# Editing a minibinder against a deazaflavin-dependent oxidoreductase

The target was a nitroreductase family deazaflavin-dependent oxidoreductase from Anaerolineae.

Target sequence: MEDRSEIPFLYLTTTGWKSGQPHQIEIWFTALEDCFYIIAERGEKTHWVQNVRRQPAITFRVGEQMFKGTARMVEAEQEPQLHRQIQALSEAKYGWGDGLVVELKPKQKV

Starting binder sequence: SAEEEAREENERLFAEMIATLKRMREKEKDNGEIAALFEEGIREIERLEGEARKEEARKVRRSILIKLPGNRKVGRLAARFIDLVNSLN

Predicted structure:
């Protein structure tokens, strides 16, 4: 497995909920087990969060590998240990982790 | 119109980017190299005009962020800057 700690950015493509067009973002991420996690500093107001809630099927790229997968919110009340882990990983890697946590679960390498 | 609304939102986002960079500069005012990084980012964002602004803003973001991993002084503000650039229409 690649050492993902040296890769600073993940590239997520969502479907724009008003436009229907693909929108790619460049964003900080962490990895835990078989999943990737990104955090929205502006929370629910963030456009890509809104896109993901409307269309959870997404594609994303880490390093040279493209994935198809699904996005879901990680809620602190329902998954407190995972939520705490992800925020701590982001704090260690980037100096910040306090935001809305989103899991990107790869389903298929592309 | 939808195009005018998007343009107005982008102008607000650019203003927020500059404000965020200025806050990061202040938090790193005693680290000349890092403060200069934010100062140059402010100048670059302020110069952006026209339709190329989004892609150039992404380049400014990347040039700044590659030097910040693990920087706890500005981590939240850097995350905000990421989000602001990602929000451009």
């Amino acid at each position: 497995m690649e050492d993902r700690s040296e890769i600073p950015f993940l590239y997520l493509t969502t479907t724009g909920w008003k436009s229907g067009q693909p929108h790619q973002i460049e964003i900080w991420f962490t990895a835990l087990e078989d999943c990737f996690y990104i955090i929205a500093e502006r929370g629910e107001k963030t456009h890509w969060v809104q896109n993901v809630r409307r269309q959870p099927a997404i594609t994303f790229r880490v390093g040279e590998q493209m994935f198809k997968g699904t996005a879901r919110m990680v809620e602190a009340e329902q998954e407190p240990q995972l939520h705490r882990q992800i925020q701590a990983l982001s704090e260690a890697k980037y100096g910040w982790g306090d935001g809305l946590v989103v899991e990107l679960k790869p389903k298929q390498k592309v | 119109s939808a195009e005018e609304e998007a343009r107005e939102e982008n102008e607000r986002l650019f203003a927020e980017m500059i404000a965020t960079l200025k806050r990061m500069r202040e938090k790193e005012k005693d680290n000349g190299e890092i403060a200069a990084l934010f100062e140059e980012g402010i100048r670059e964002i302020e110069r952006l005009e026209g339709e190329a602004r989004k892609e150039e803003a992404r380049k400014v973001r990347r040039s700044i962020l590659i030097k910040l991993p693990g920087n706890r002084k500005v981590g939240r503000l850097a995350a905000r800057f990421i989000d602001l650039v990602n929000s451009l229409n």

All structures and binding effects here were computed, and only experiments could confirm them.

## 1. Gly70 to Trp and Ala79 to Asp

Binder loop residue Gly70 grazed target Lys93, Tyr94 and Gly95, while Ala79, in helix 4, rested against target Glu41 and Trp96. When Trp70 and Asp79 were modeled together, the complex was greatly destabilized. Trp70 reached target Pro8, Lys93 and Tyr94. Asp79 met target Trp28 and Trp96 and lay near Glu41. Repulsion between the acids may have contributed, but neither edit was tested alone.

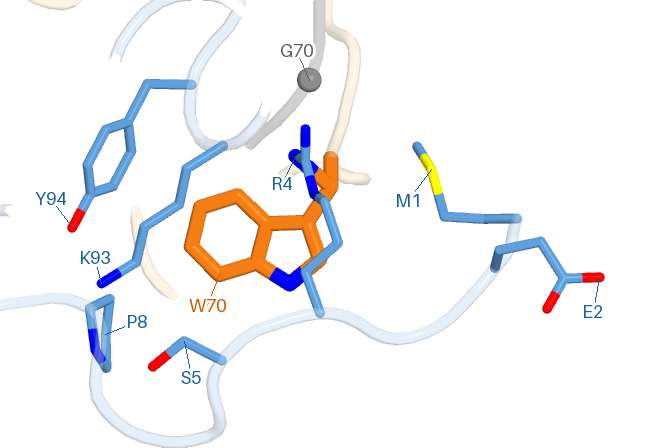
Gly70 to Trp near target Pro8, Lys93 and Tyr94, with the old residue gray, the new side chain orange and target residues blue. The close-ups each come from a single predicted structure, whose polar contacts are dashed; some don't hold up in repeat predictions, and the text doesn't count them.

## 2. Arg72 to Met

Binder loop residue Arg72 formed a salt bridge with target Glu91 and touched Gly95. For the binder carrying Met72, predicted association was on par with the starting sequence, which remained the working design. Methionine only brushed target Tyr94 and Gly95, suggesting that the salt bridge had added little.

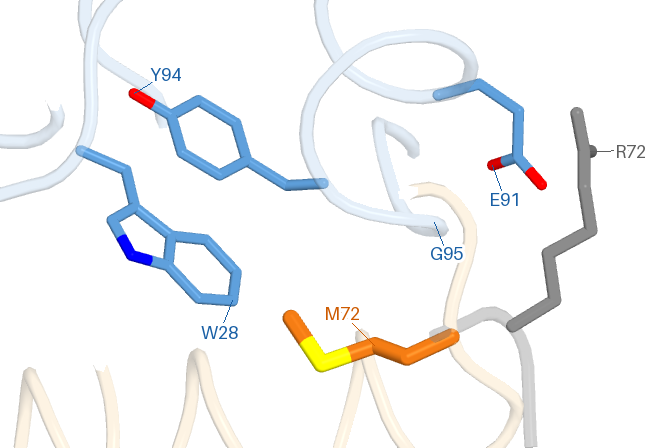
Arg72 to Met near target Glu91, Tyr94 and Gly95.

## 3. Ile82 to His and Asn86 to Thr

In binder helix 4, Ile82 lay against target Ile27 and Trp28, while Asn86 touched target Ile25 and hydrogen-bonded to the Glu26 backbone. Predicted binding under these two edits was severely impaired. The binder could not be placed reliably, so no new contacts could explain the loss or assign it to either edit.

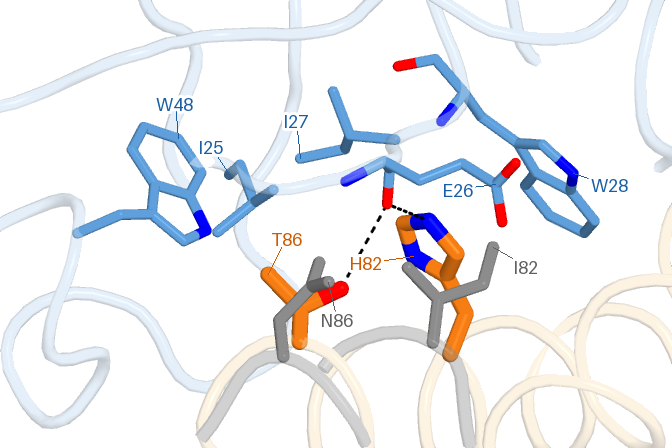
Ile82 to His and Asn86 to Thr, with target Ile25, Glu26, Ile27 and Trp28.

## 4. Ser87 to Asp

Ser87, near the end of binder helix 4, hydrogen-bonded to target Arg42. The Asp87 variant was predicted to associate more readily and became the working design. Aspartate formed a salt bridge with target Arg42, contacted Thr46 and His47, and made hydrogen bonds involving its own backbone and that of His47. A short carboxylate probably suited this site because it could both pair with arginine and accept a backbone hydrogen bond.

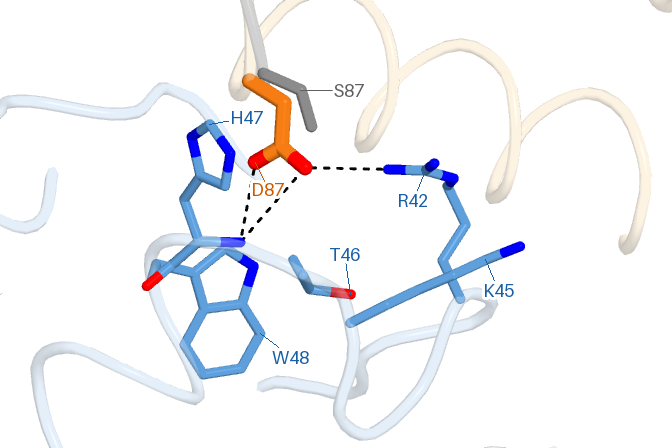
Ser87 to Asp near target Arg42, Thr46 and His47.

## 5. Asp87 to His

Binder Asp87 engaged target Arg42, Thr46 and His47. When histidine was modeled in its place, the complex was destabilized. His87 still touched target Thr46 and His47 and bonded to the latter's backbone, but lacked the salt bridge. Binder Asp83 paired with target Arg42 instead, apparently without making up for the missing charge.

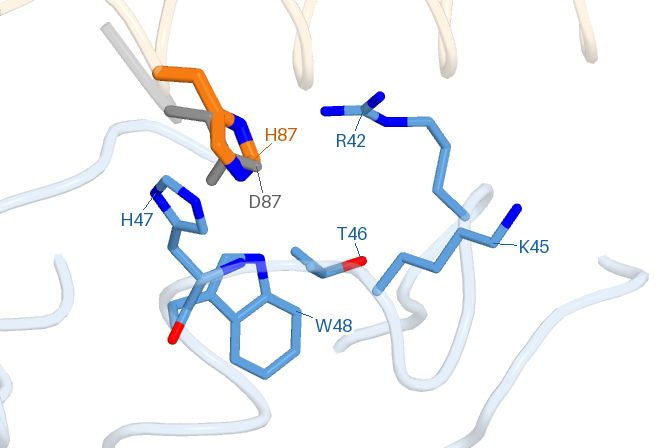
Asp87 to His beside target Arg42, Thr46 and His47.

## 6. Leu13 to Tyr and Asp87 to Ser

Leu13, in binder helix 1, lightly touched target Arg42, the salt-bridge partner of binder Asp87. For the binder carrying Tyr13 and Ser87, predicted association was strongly disfavored relative to the working design. Tyr13 only skimmed target Arg42 and His47, and Ser87 kept just a hydrogen bond to Arg42. Undoing variant 4 probably explained part of the loss, while the tyrosine's share remained uncertain.

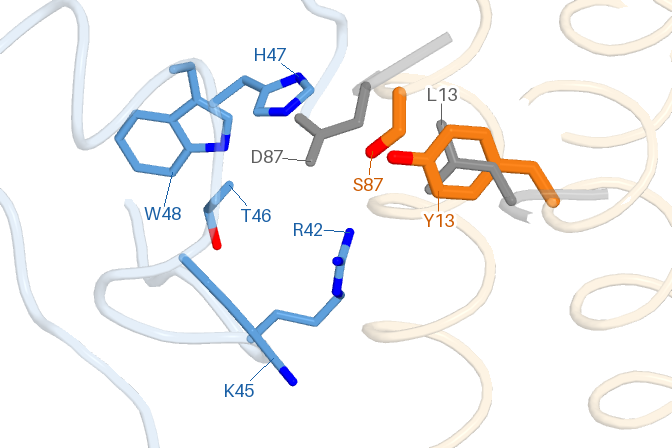
Asp87 to Ser and Leu13 to Tyr, with target Arg42, Thr46 and His47.

## 7. Leu65 to Trp

Leu65, in binder helix 3, made a hydrophobic contact with target Phe9. Predicted binding with tryptophan there was impaired. The larger ring spread across target Pro8, Phe9, Trp28 and Tyr94, while binder Arg72 lost a hydrogen bond to the target Glu91 backbone. The bulk may have disturbed the fit, though the contacts did not clearly explain the result.

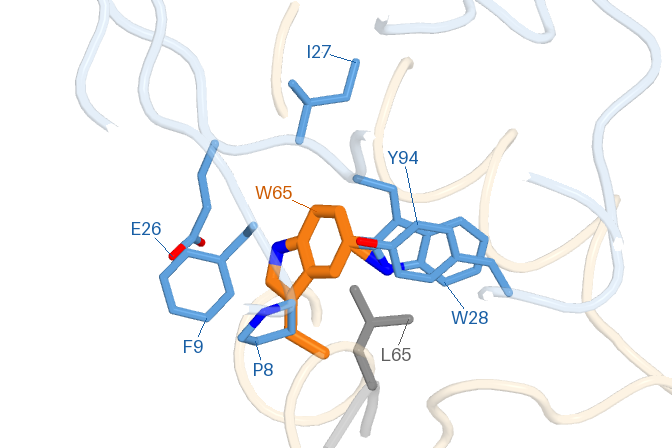
Leu65 to Trp among target Pro8, Phe9, Trp28 and Tyr94.

## 8. Asp87 to Gly

Binder Asp87 linked helix 4 to target Arg42, Thr46 and His47. The glycine variant was predicted to associate less readily than the working design. Gly87 made no stable target contact, and binder Arg80 no longer leaned on target Arg42. Losing the carboxylate was the likely cause, perhaps compounded by glycine's tendency to loosen helices.

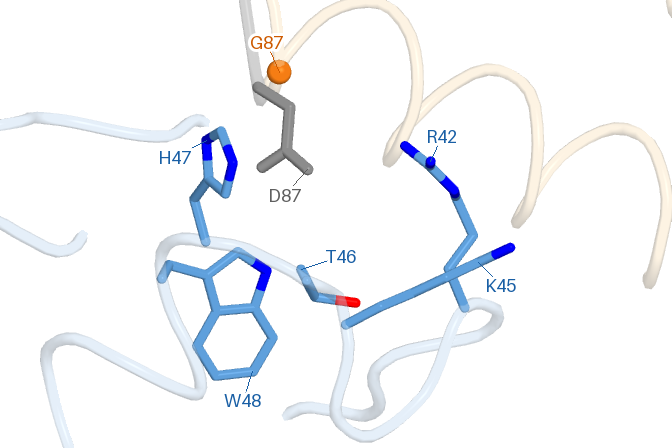
Asp87 to Gly near target Arg42, Thr46 and His47.

## 9. Ile82 to Gln

Binder Ile82 presented a nonpolar surface to target Ile27 and Trp28. When glutamine was modeled there, the stability of the complex was essentially unaffected, and isoleucine stayed. Gln82 kept both contacts and added a hydrogen bond to the target Trp28 backbone. That bond may only have repaid the cost of removing water from the amide.

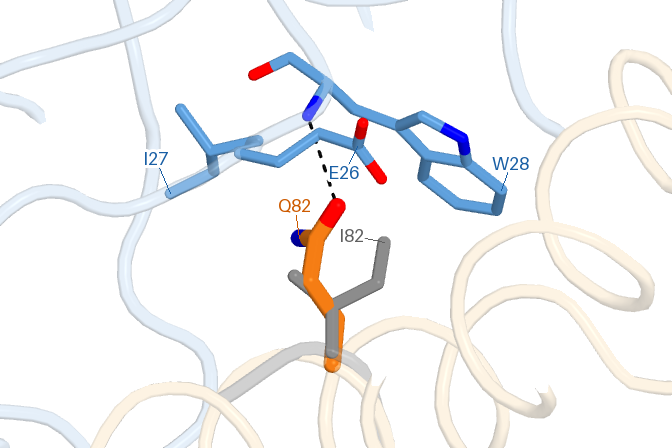
Ile82 to Gln beside target Glu26, Ile27 and Trp28.

## 10. Asp83 to Glu

Asp83, in binder helix 4, touched target Arg42 and hydrogen-bonded to the backbones of Glu41 and Arg42, close to Glu41's negative charge. For the binder carrying Glu83, predicted association was disfavored. Glutamate retained these interactions, reached target Ala40 and hydrogen-bonded to Thr46. The longer acid may have placed its charge less comfortably, but the contacts showed no clear cause.

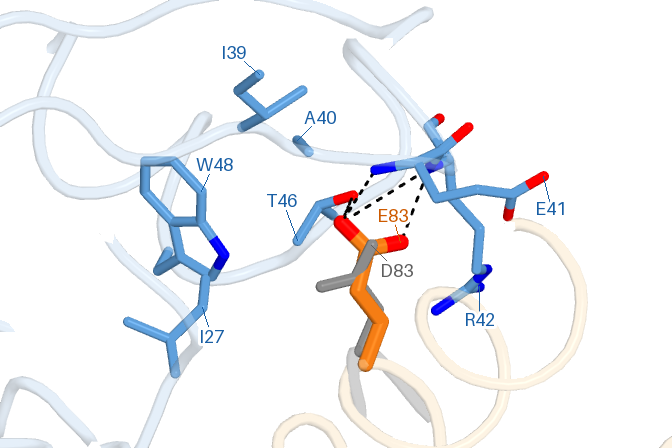
Asp83 to Glu among target Ala40, Glu41, Arg42 and Thr46.

## 11. Asp87 to Thr

Binder Asp87 paired with target Arg42 and hydrogen-bonded to His47. Predicted binding under the threonine edit was impaired. Thr87 hydrogen-bonded to target Arg42 and touched His47, while binder Asp83 lost its bonds to the target backbone. As with serine, a neutral hydroxyl seemed an inadequate substitute for the carboxylate.

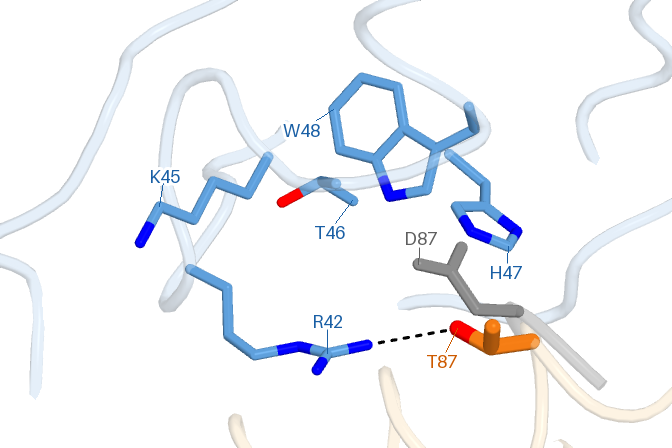
Asp87 to Thr beside target Arg42, Thr46 and His47.

## 12. Arg61 to Glu and Gly75 to Ala

Arg61, in binder helix 3, formed a salt bridge with target Glu26. Gly75, in binder helix 4, made only faint contact with target Trp28, Tyr94, Gly95 and Trp96. The variant with Glu61 and Ala75 was predicted to associate more readily, and both edits joined Asp87 in the working design.

Ala75 settled against target Gly95 and Trp96, and binder Leu65 gained contacts with target Glu26 and Ile27 and a backbone hydrogen bond to Trp28. Glu61, however, faced the like charge of target Glu26. Closer packing and alanine's preference for helices may have outweighed that repulsion, but neither edit was isolated.

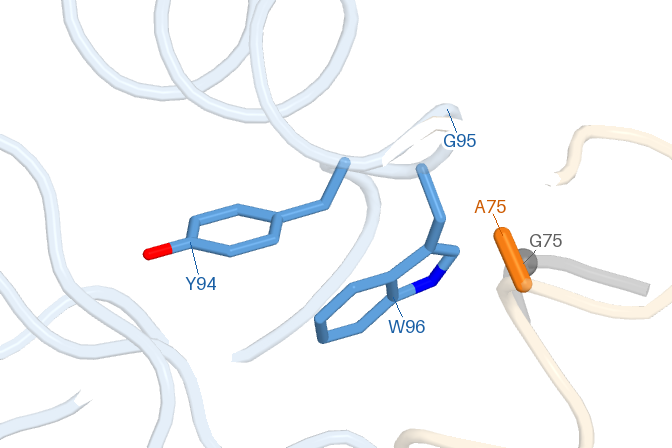
Gly75 to Ala near target Tyr94, Gly95 and Trp96.

## 13. Glu5 to Leu and Leu84 to Ile

Glu5, in binder helix 1, had no lasting target contact, and Leu84, in helix 4, rested on target Arg42. When both edits were modeled, the complex was about as stable as before, and neither was kept. Leu5 remained unengaged and Ile84 still met target Arg42, which probably explained the similar result.

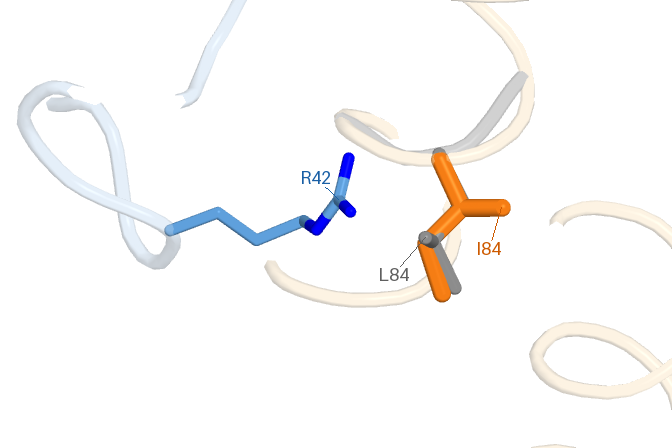
Leu84 to Ile beside target Arg42.

## 14. Asp83 to Asn

Binder Asp83 bonded to the backbones of target Glu41 and Arg42. For the binder carrying Asn83, predicted association was on par with the working design, which stayed unchanged. The amide touched target Arg42 and hydrogen-bonded to it and to Thr46, suggesting that this position did not require a negative charge.

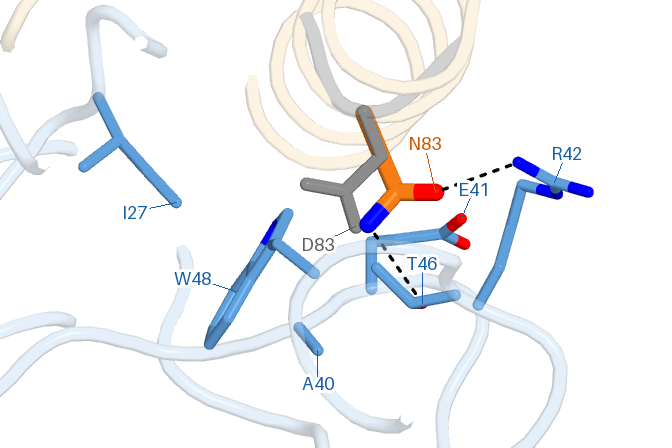
Asp83 to Asn near target Glu41, Arg42 and Thr46.

## 15. Arg80 to Tyr

Arg80, in binder helix 4, lay along target Glu41 and Arg42, forming a salt bridge with the former. Predicted binding with tyrosine was preserved, and the edit was not carried forward. Tyr80 touched both residues without the salt bridge, so covering this surface may have mattered more than pairing charges.

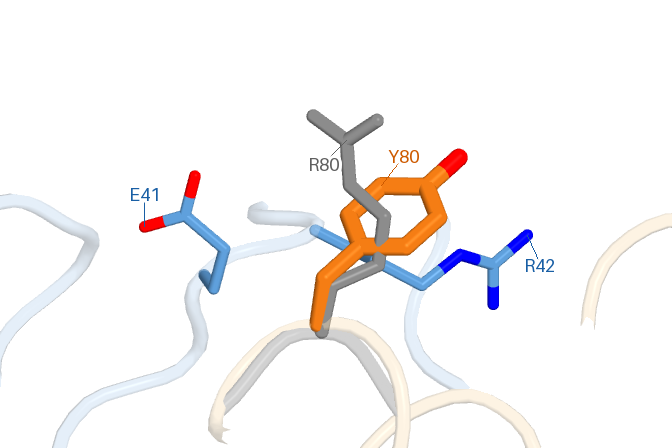
Arg80 to Tyr beside target Glu41 and Arg42.

## 16. Asp83 to Tyr

Binder Asp83 held the target loop at Glu41 and Arg42 through hydrogen bonds. The tyrosine variant was predicted to associate as readily as the working design, which kept aspartate. Tyr83 lay against target Arg42 and Thr46, while binder Arg76 lost its salt bridge to target Glu41. The ring's contacts may have offset the lost polar interactions, and its tolerance argued against size alone as glutamate's problem.

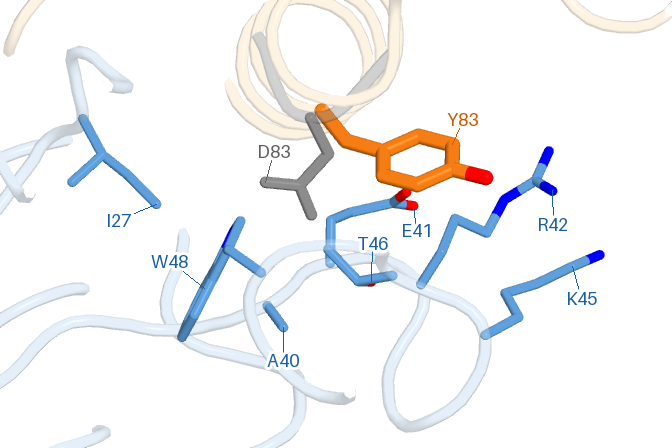
Asp83 to Tyr among target Glu41, Arg42 and Thr46.

## 17. Arg62 to Lys

Arg62, in binder helix 3, touched target Phe9 and formed a salt bridge with Glu26. When lysine was modeled there, the complex was essentially unaffected, and arginine stayed. Lys62 reproduced both interactions, suggesting that either long, positive side chain could serve.

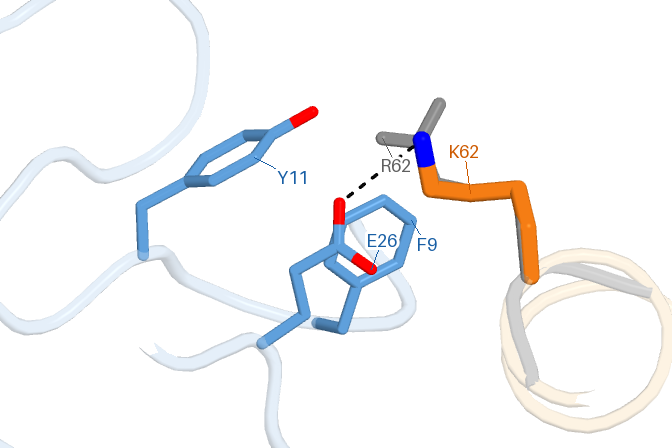
Arg62 to Lys near target Phe9, Tyr11 and Glu26.

## 18. Leu13 to Phe and Glu61 to Met

Binder Leu13 grazed target Arg42, and binder Glu61 sat near the negative charge of target Glu26. For the binder carrying Phe13 and Met61, predicted association was disfavored. Phe13 reached target His47, and Met61 contacted target Glu26 without repulsion. However, binder Arg62 lost contact with target Phe9, and target Trp28 lost a hydrogen bond from binder Leu65 and contact with binder Pro69. These losses may have outweighed the gains, though neither edit could be singled out.

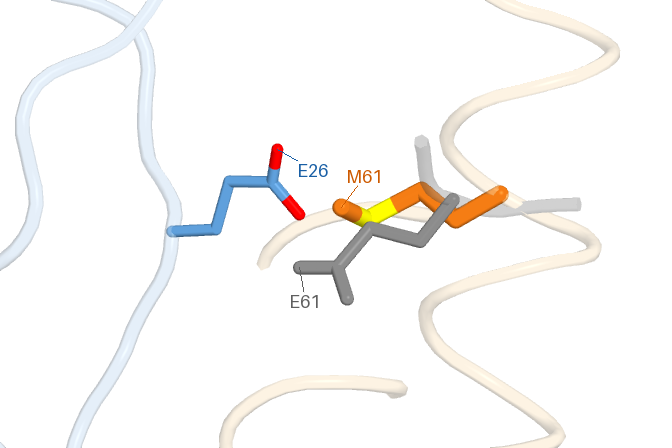
Glu61 to Met beside target Glu26.

## What the predictions favored

The best design was variant 12, carrying Arg61 to Glu, Gly75 to Ala and Ser87 to Asp. Its predicted binding was far better than that of the starting binder, and its interface was modeled with confidence.

Final binder sequence: SAEEEAREENERLFAEMIATLKRMREKEKDNGEIAALFEEGIREIERLEGEARKEEARKVERSILIKLPGNRKVARLAARFIDLVNDLN

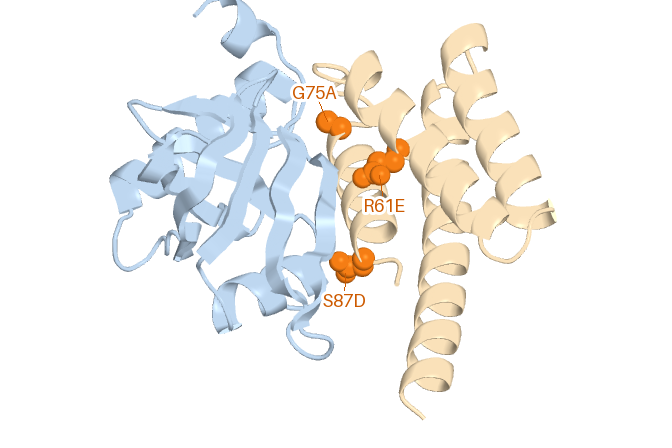
The final complex, with the target pale blue, the binder pale orange and the side chains from Arg61 to Glu, Gly75 to Ala and Ser87 to Asp as orange spheres.

Binder helices 3 and 4 carried most of the interface. The predictions most clearly favored aspartate at binder position 87, facing target Arg42 and His47, over serine, threonine, histidine or glycine. The favored binder also set small Ala75 and Ala79 against target Trp96, Leu65 against target Phe9 and Trp28, and Asn86 along the target Glu26 backbone. Ala75 and Glu61 were supported only as a pair.

Other binder positions allowed a choice: arginine or lysine at 62, arginine or methionine at 72, arginine or tyrosine at 80, isoleucine or glutamine at 82, and aspartate, asparagine or tyrosine at 83. The predictions argued against Trp65 and Glu83 in the binder despite their added contacts, and against the pairs Trp70 with Asp79, His82 with Thr86, and Phe13 with Met61.